# Reading a nanobody interface on a glyoxalase/dioxygenase-family protein, one substitution at a time

The surface covered here is mostly β-strand, with neighbouring loops and one helix at its edge. It mixes an exposed aromatic patch with polar and charged groups. It belongs to a glyoxalase/bleomycin resistance protein/dioxygenase from Pseudomonadota, and the binder is a nanobody (VHH). Both the structures and the changes in binding discussed below are computed, not measured.

Target sequence: MAVQLNHTIVWSSDQTMSARFLAEILGRPAPTRFGHFDVVELDNGVSLDFADAKGSIHPQHYAFLISDADFDAVLSRIRERGLEYWADPMRHRPGEINHNNGGRGVYFPDPDGHFLEVITRPYGSSAAEPVASG

Starting nanobody: QVQLQESGGGLVQAGGSLRLSCAASGTTVSNNAMGWYRQAPGKEREFVAAIILEGELSYADSVKGRFTISRDNAKNTVYLQMNSLKPEDTAVYYCAVLVDDPETGARRFYWGQGTQVTVSS

Backbone model:
């Protein structure tokens, strides 16, 4: 049996708001309350279980692989909400997207400062050798 | 394959009672967390009650003291006893279970088809 991530907790200051934020941005069904969690299901069988933190929240990075068709809708929802977004994790390219790995990608924050990323191609998926300039 | 079938819905006057049943197959109610949810017209589906792991019970604030969730392991069935019903309890009621798909390992909610509860004033 291969090792697979089944679920993880995402700590939040308002779990209902944070779970809804992610679900709406990604175009996922509305979160489902399950016990003490608001659960966002992903297409690969992993869930993110949102819970209210009792203390400080240490930002985490979550990257989501999405289809190229879905990228336009996700970016539109980021822009409609007036969120800052960046092409890079160091926030040097605000208001831009990247074209890494032959696809598209973008970084943006969740309500608690978790640093989210959507990408349309897996890292390292470019088929090209280093491309000669020009 | 996991299947859930709700029953027991109907039309009832305010202040009345109904008992909903959720018969499960392809999974066991004793080994899994099970819950009830409801969806009124024009609203999102909302949590009502759950039996979670180790038998802990959880209820939405709007139904505490009026609704009781229980299970009968021999019948593989979960119940929702609804007392002191109000018009705002009108909705389609669904049962659900969160389990791993036995073929893929994917963590999924499986839902019943729903049973209509209508509370007249």
């Amino acid at each position: 049996m291969a090792v697979q991530l089944n679920h993880t907790i995402v700590w939040s200051s308002d779990q209902t708001m944070s779970a809804r934020f992610l679900a709406e941005i990604l175009g996922r069904p509305a979160p489902t309350r399950f016990g003490h969690f608001d659960v966002v299901e992903l297409d690969n069988g992993v869930s993110l279980d949102f819970a209210d933190a009792k203390g400080s929240i240490h930002p985490q990075h979550y990257a989501f692989l999405i289809s190229d068709a879905d990228f336009d809708a996700v970016l539109s929802r980021i822009r409609e909400r007036g969120l800052e977004y960046w092409a890079d994790p160091m926030r040097h390219r605000p208001g831009e997207i990247n074209h890494n790995n032959g696809g598209r990608g973008v970084y943006f924050p969740d309500p608690d400062g978790h640093f989210l990323e959507v990408i349309t191609r897996p890292y390292g998926s470019s088929a090209a050798e280093p491309v000669a300039s020009g | 394959q996991v299947q859930l079938q709700e029953s027991g819905g109907g039309l009832v006057q305010a202040g009345g009672s109904l008992r909903l049943s959720c018969a499960a197959s392809g999974t066991t109610v004793s080994n899994n967390a099970m819950g009830w949810y409801r969806q009124a017209p024009g609203k999102e589906r909302e949590f009502v009650a759950a039996i979670i792991l180790e038998g802990e019970l959880s209820y939405a604030d709007s139904v505490k003291g009026r609704f009781t969730i229980s299970r009968d392991n021999a019948k593989n069935t979960v119940y929702l006893q609804m007392n002191s019903l109000k018009p705002e309890d009108t909705a389609v009621y669904y049962c659900a279970v969160l389990v791993d798909d036995p073929e893929t390992g994917a963590r999924r909610f499986y839902w019943g088809q729903g049973t209509q509860v209508t509370v007249s004033s």

Residues are numbered sequentially along each chain, so the nanobody numbers are not Kabat or IMGT numbers.

In the starting model, the long CDR3 loop supplies much of the contact. Binder L98 and F109 pack on target F34, and F109 also reaches T32, V39 and E41. Binder R107 pairs with target D49 and hydrogen-bonds to S47. Binder D100 hydrogen-bonds to target N6, and A106 sits against G45. CDR1 adds A33 on F34, and CDR2 adds E56, hydrogen-bonded to H36. From the framework, Y37 and W111 pack on T32, F47 packs on R33, and E44 forms a salt bridge with R20.

The starting design is the first reference. Each round changes the current reference.

## 1. I52→V, L98→Y and F109→L

The modelled interface deteriorates sharply with these three substitutions, so the reference stays. In the reference, I52 (CDR2) lightly touches target G35, L98 packs on F34, and F109 packs on T32, F34, V39 and E41. With the changes, the model no longer finds a dependable placement for the nanobody. Leucine lacks the aromatic ring of F109, which may cost contact with F34, but the three effects can't be separated.

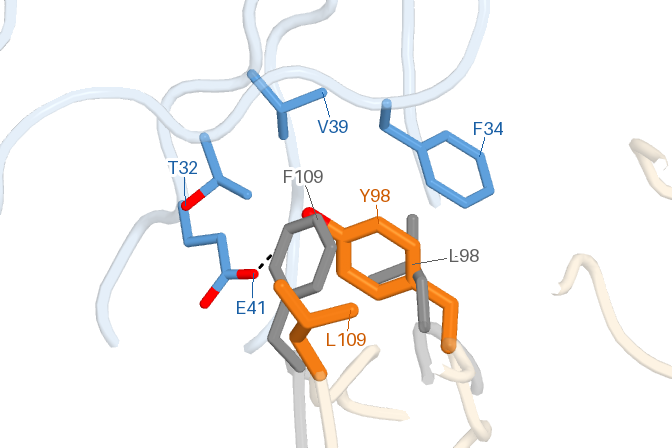
Close-up of F109→L and L98→Y, with the old side chains gray, the new ones orange and target residues T32, F34, V39 and E41 blue. The close-ups each come from a single predicted structure, whose polar contacts are dashed; the description keeps to bonds found in a majority of the models.

## 2. E56→M and A106→R

The predicted effect is strongly negative, and the reference is unchanged. E56 (CDR2) hydrogen-bonds to target H36, while A106 (CDR3) packs on G45. The variant has no trustworthy docked position. Methionine gives up the negative charge of E56, a plausible loss beside H36, though the much larger arginine at 106 could matter as much.

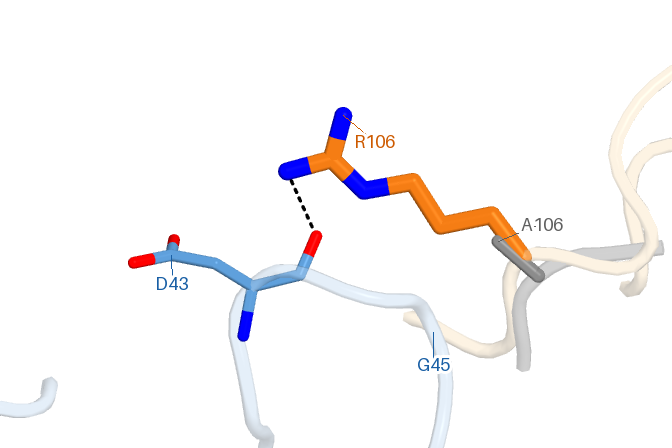
Close-up of A106→R near target residues D43 and G45.

## 3. N32→E and D100→T

This pair is predicted to stabilize the complex, and it becomes the new reference. Residue 32, in CDR1, has no steady target contact before or after. At 100, in CDR3, threonine keeps the hydrogen bond to target N6 that aspartate made. A neutral polar side chain can evidently fill this role in the model, but the listed contacts don't explain the gain or say which substitution brings it.

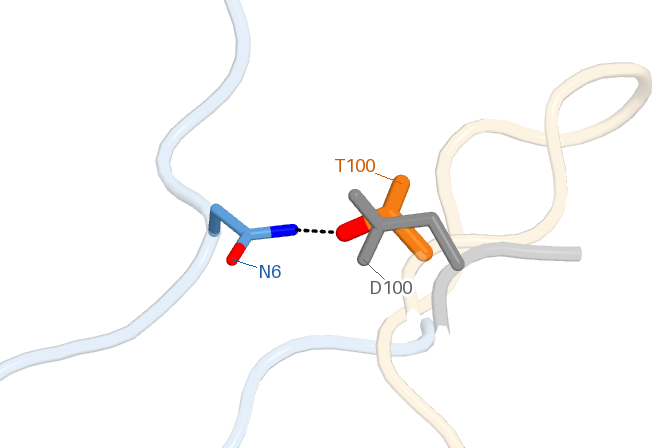
Close-up of D100→T beside target residue N6.

## 4. E56→S and T104→L

Here the modelled interface deteriorates by a wide margin, and the reference holds. Both positions have only light contacts in the reference: E56 with target H36, and T104 (CDR3) with Q4. Even so, the changed nanobody has no reliable placement. Serine is shorter than glutamate and uncharged, so it may serve H36 less well. Leucine also removes the polar group at 104, and the two causes remain tangled.

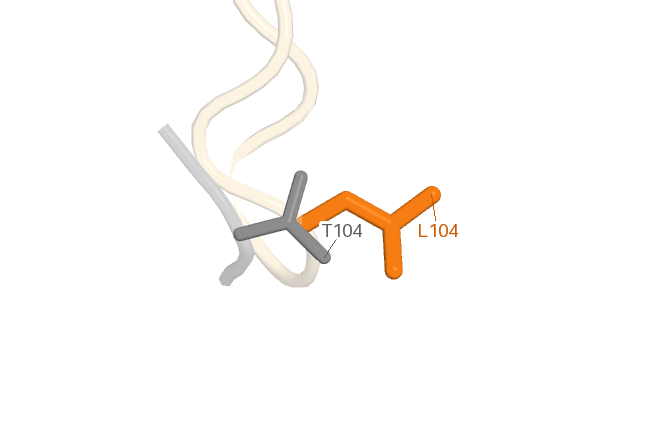
Close-up of T104→L, with no target residue close enough to be drawn.

## 5. I52→V and T100→I

Together these are predicted to destabilize the complex severely, so neither is kept. I52 packs on target G35, and T100 hydrogen-bonds to N6. No credible binding position survives the pair. Isoleucine's side chain is nonpolar and can't replace the hydrogen bond to N6, which is a likely contributor. I52→V is the milder change on paper, but this round doesn't clear it.

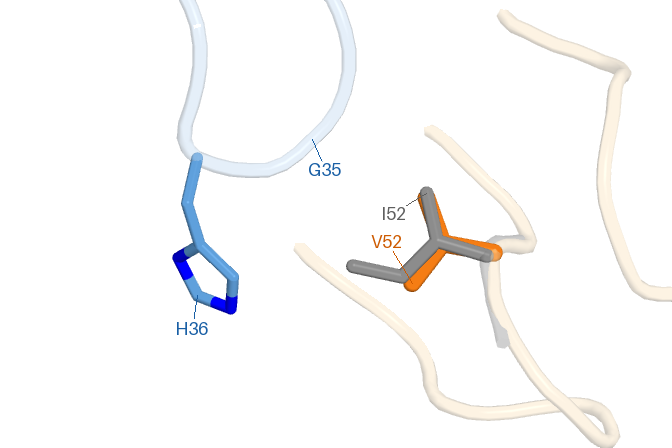
Close-up of I52→V near target residues G35 and H36.

## 6. L98→Y, A106→G and R108→Q

The predicted effect is negative, and large; the reference remains in place. L98 packs on target F34, A106 grazes G45, and R108 lies close to E41 and D43. All three are in CDR3, and the model can't place the altered loop with confidence. Tyrosine is bulkier than leucine and carries a polar hydroxyl, which may suit the spot against F34 poorly. Nothing here isolates it from the other two.

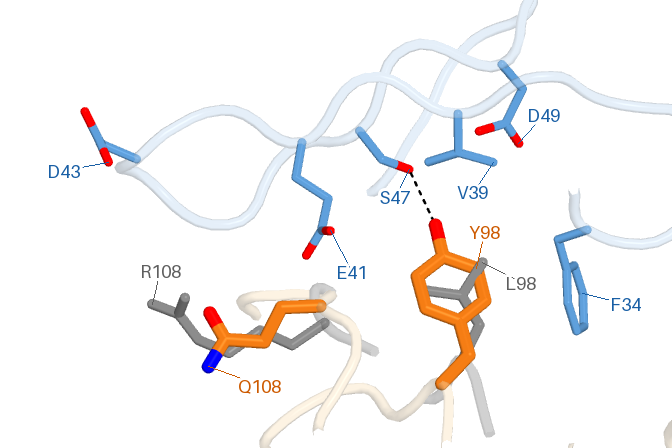
Close-up of L98→Y and R108→Q with target residues F34, V39, E41, D43, S47 and D49.

## 7. L98→N, G105→D and R107→V

A steep predicted loss follows, and the reference is retained. L98 packs on target F34, and G105 lies lightly against Q4, N6 and G45. R107 does more: it packs on N6 and H7, hydrogen-bonds to S47, forms a salt bridge with D49 and shares a backbone-to-backbone hydrogen bond with G45. The variant offers no dependable pose. Valine has no charge to pair with D49, a probable part of the damage, although all three substitutions are suspects.

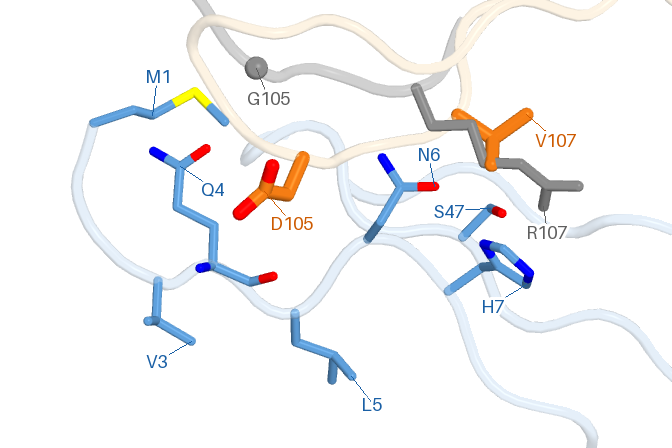
Close-up of R107→V and G105→D, the variant laid onto the earlier design's pose, with target residues M1, V3, Q4, L5, N6, H7 and S47.

## 8. R107→Y and F109→L

The modelled interface is far weaker with this pair, and the reference carries on. R107 is the binder's partner for target D49 and S47, while F109 covers T32, F34, V39 and E41 and hydrogen-bonds to E41 through its backbone. Once both are changed, the nanobody's position is no longer predicted with confidence. Tyrosine can pack, but it lacks the positive charge that faces D49. Leucine again removes a ring, so the blame may be shared.

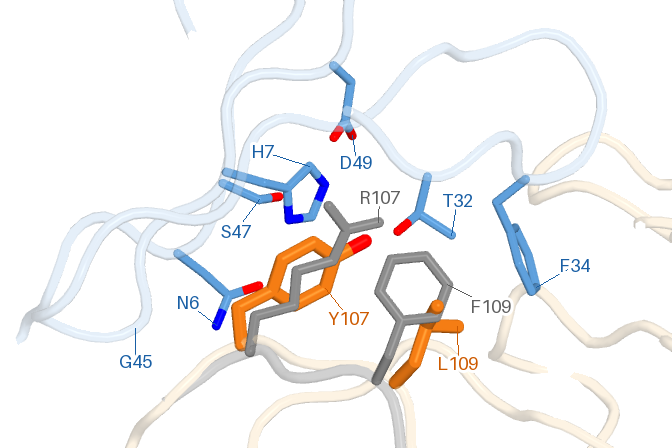
Close-up of R107→Y and F109→L with target residues N6, H7, T32, F34, G45, S47 and D49.

## 9. I52→L and T104→R

This combination is predicted to destabilize the complex, though less drastically than a lost pose would suggest, and the reference stays. L52 still packs on target G35, and R104 still only skims Q4. The backbone of G105 even gains a hydrogen bond to N6. The contacts therefore don't explain the decline, and an added hydrogen bond is no guarantee of a better prediction.

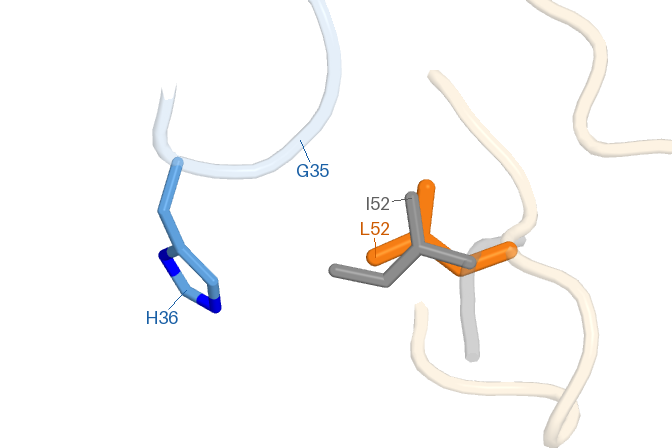
Close-up of I52→L near target residues G35 and H36.

## 10. G105→A and F109→Y

The predicted effect is strongly negative, and the reference is not replaced. G105 makes light contact with target Q4, N6 and G45; F109 packs on T32, F34, V39 and E41. The changed loop has no convincing placement. Tyrosine keeps the aromatic ring but adds a polar hydroxyl, which may be unwelcome near F34 and V39. The extra methyl group at 105 could also be responsible.

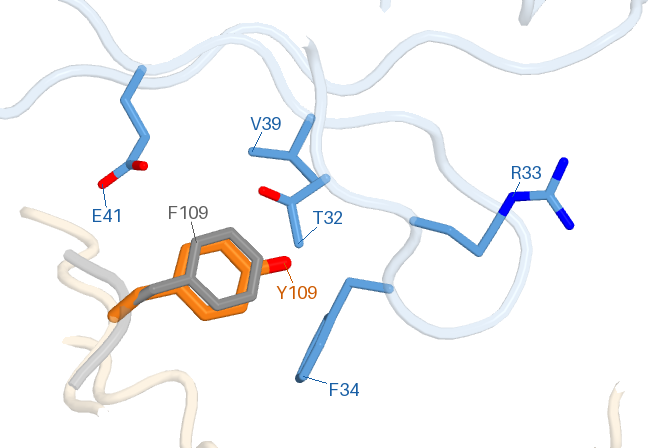
Close-up of F109→Y, the variant laid onto the earlier design's pose, with target residues T32, R33, F34, V39 and E41.

## 11. T100→D and R107→K

Predicted binding falls heavily, leaving the reference as it was. T100 hydrogen-bonds to target N6, and R107 engages D49, S47, G45, N6 and H7. Neither set of contacts can be relied on afterwards, because the pose itself is uncertain. Lysine keeps the positive charge but has fewer hydrogen-bonding groups than arginine, so charge alone may not be enough at 107. D100 did hydrogen-bond to N6 in the starting design, but that doesn't prove that lysine is the culprit.

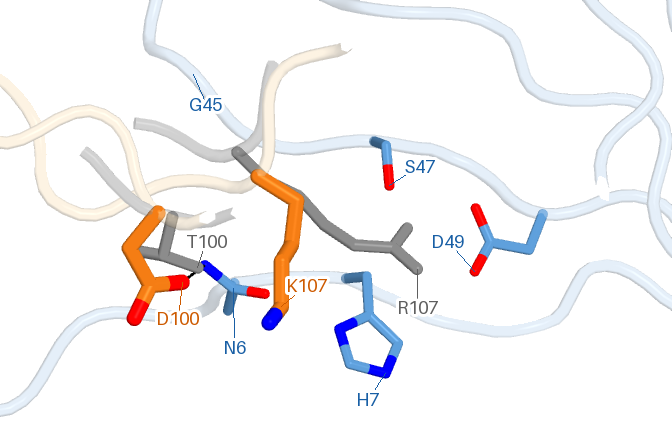
Close-up of R107→K and T100→D with target residues N6, H7, G45, S47 and D49.

## 12. T100→H and G105→P

The modelled interface deteriorates greatly, and the reference survives. This time the contacts can be followed. H100 merely brushes target N6, where T100 had a hydrogen bond, while P105 packs on M1 and Q4, where G105 made only light contact. Histidine is much larger than threonine and may fit less well beside N6. The new packing by proline doesn't rescue the prediction.

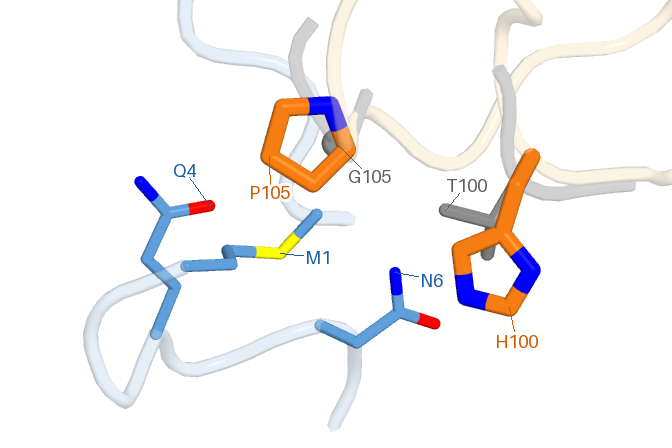
Close-up of G105→P and T100→H with target residues M1, Q4 and N6.

## 13. T100→Y, R108→K and F109→L

These three are predicted to destabilize the complex strongly, and none is carried forward. T100 hydrogen-bonds to target N6, R108 lies near E41 and D43, and F109 packs across T32, F34, V39 and E41. No reliable pose remains. R108→K preserves charge, whereas the other two substitutions change size and shape considerably, which makes them reasonable suspects but no more than that.

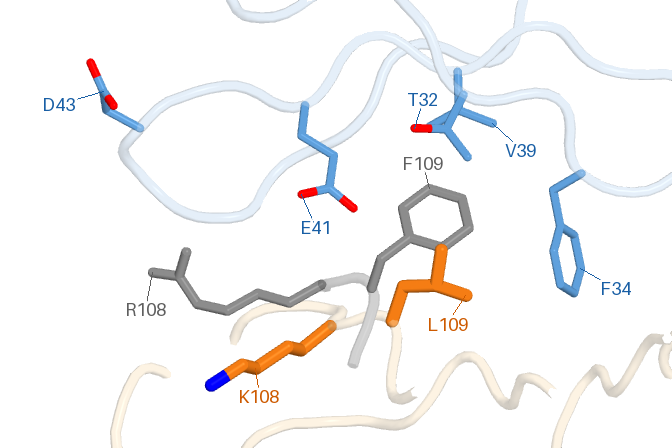
Close-up of F109→L and R108→K with target residues T32, F34, V39, E41 and D43.

## 14. A33→G and L53→S

The predicted effect is positive, and this version becomes the reference. At 33, in CDR1, alanine packs on target F34, while glycine, with no side chain beyond hydrogen, only grazes it. Residue 53, in CDR2, has no steady target contact either way. Contact is thus reduced while the prediction improves, and the listed interactions don't say why.

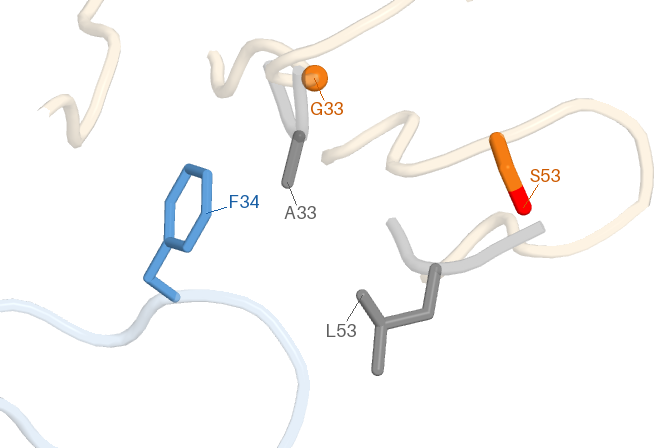
Close-up of A33→G and L53→S with target residue F34.

## 15. N31→I, M34→A and I52→L

The modelled interface improves again, and all three substitutions enter the reference. I31 (CDR1), like N31, makes no steady contact. A34 touches target F34 lightly, just as M34 did. The visible change is in CDR2: L52 packs on F34, whereas I52 packed on G35. Nonpolar leucine against an aromatic ring is a sensible match, but the gain belongs to the set.

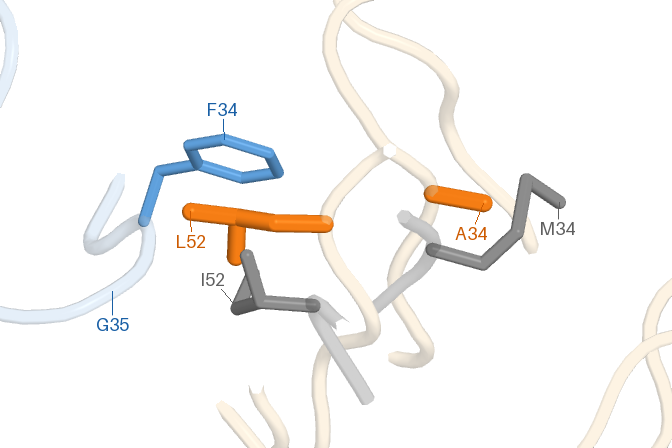
Close-up of I52→L and M34→A with target residues F34 and G35.

## 16. E32→S, A34→P and S53→L

A large predicted loss results, so the reference is kept. E32 and A34 both lightly touch target F34 beforehand; S32 and P34 make no steady contact. Residue 53 has none before or after. The hydrogen bond from E56 to H36 also disappears, although E56 itself is unchanged. The CDR1 substitutions may therefore disturb more than their own contacts, but which one does so is unresolved.

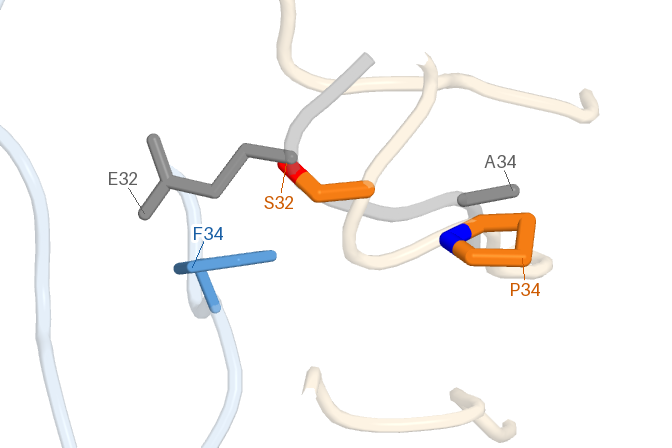
Close-up of E32→S and A34→P with target residue F34.

## 17. R107→Q and F109→V

The pair is predicted to destabilize the complex profoundly, and the reference stands. R107 and F109 lose their steady target contacts, the nanobody shifts to a different pose, and R108 loses its hydrogen bond to the backbone of target D43. Glutamine is polar but uncharged, and valine is small and has no ring. Either loss could loosen the loop; the round can't rank them.

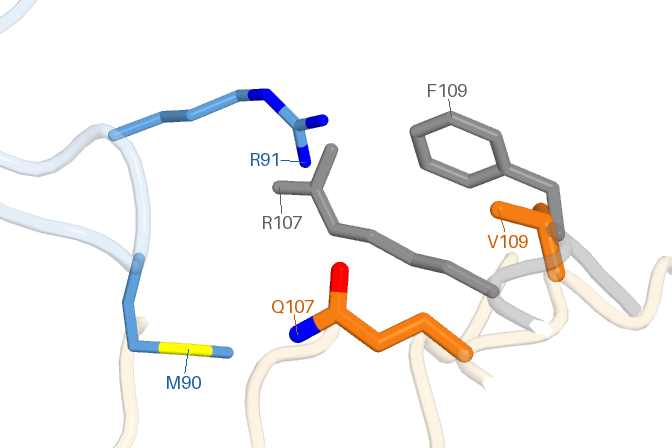
Close-up of R107→Q and F109→V, the old binder laid onto the new pose, with target residues M90 and R91.

## The final design

The best design is the reference from round 15. It carries N31→I, N32→E, A33→G, M34→A, I52→L, L53→S and D100→T, and is predicted to bind far better than the starting nanobody.

Final nanobody: QVQLQESGGGLVQAGGSLRLSCAASGTTVSIEGAGWYRQAPGKEREFVAAILSEGELSYADSVKGRFTISRDNAKNTVYLQMNSLKPEDTAVYYCAVLVTDPETGARRFYWGQGTQVTVSS

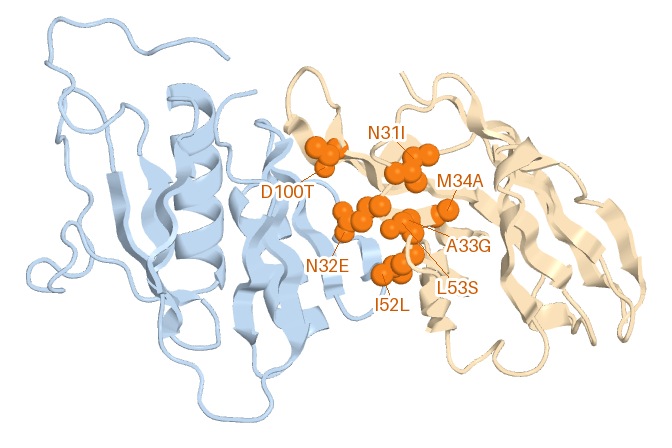
The whole final complex, with the target pale blue, the binder pale orange and the side chains that differ from the start shown as orange spheres.

## What this target wants from a binder

The predictions favor a nonpolar cluster around target F34. At binder 109, phenylalanine is the one to keep: leucine, valine and tyrosine all appear only in heavily losing combinations. That fits a need for a full-sized, wholly nonpolar ring. At 98, leucine is favored over tyrosine or asparagine, with the same caution about companions. At 52, leucine works in the final design, packing on F34, yet it also appears in a losing pair, so its value seems to depend on context.

Next to that cluster, the polar side wants arginine at 107, facing target D49 and S47. Valine, tyrosine, glutamine and even lysine accompany large losses, so positive charge alone may not suffice. At 100, a small polar residue that hydrogen-bonds to N6 looks best. Threonine does this in the final design, while isoleucine, histidine and tyrosine sit in losing sets. Glutamate at 56, near H36, is also worth keeping, since both neutral replacements came with steep declines.

The predictions advise caution at 104, 105, 106 and 108 too, where every change tried was part of a losing combination, though none was tested alone. The framework contacts from Y37, E44, F47 and W111 were never varied, so they are best left in place rather than assumed essential.

CDR1 and residue 53 tolerate some change, and improvements there can come without new contacts. They are not free positions, however: serine at 32, proline at 34 and leucine at 53 together undo the benefit. The most useful next step would be to test single substitutions, especially at 107 and 109.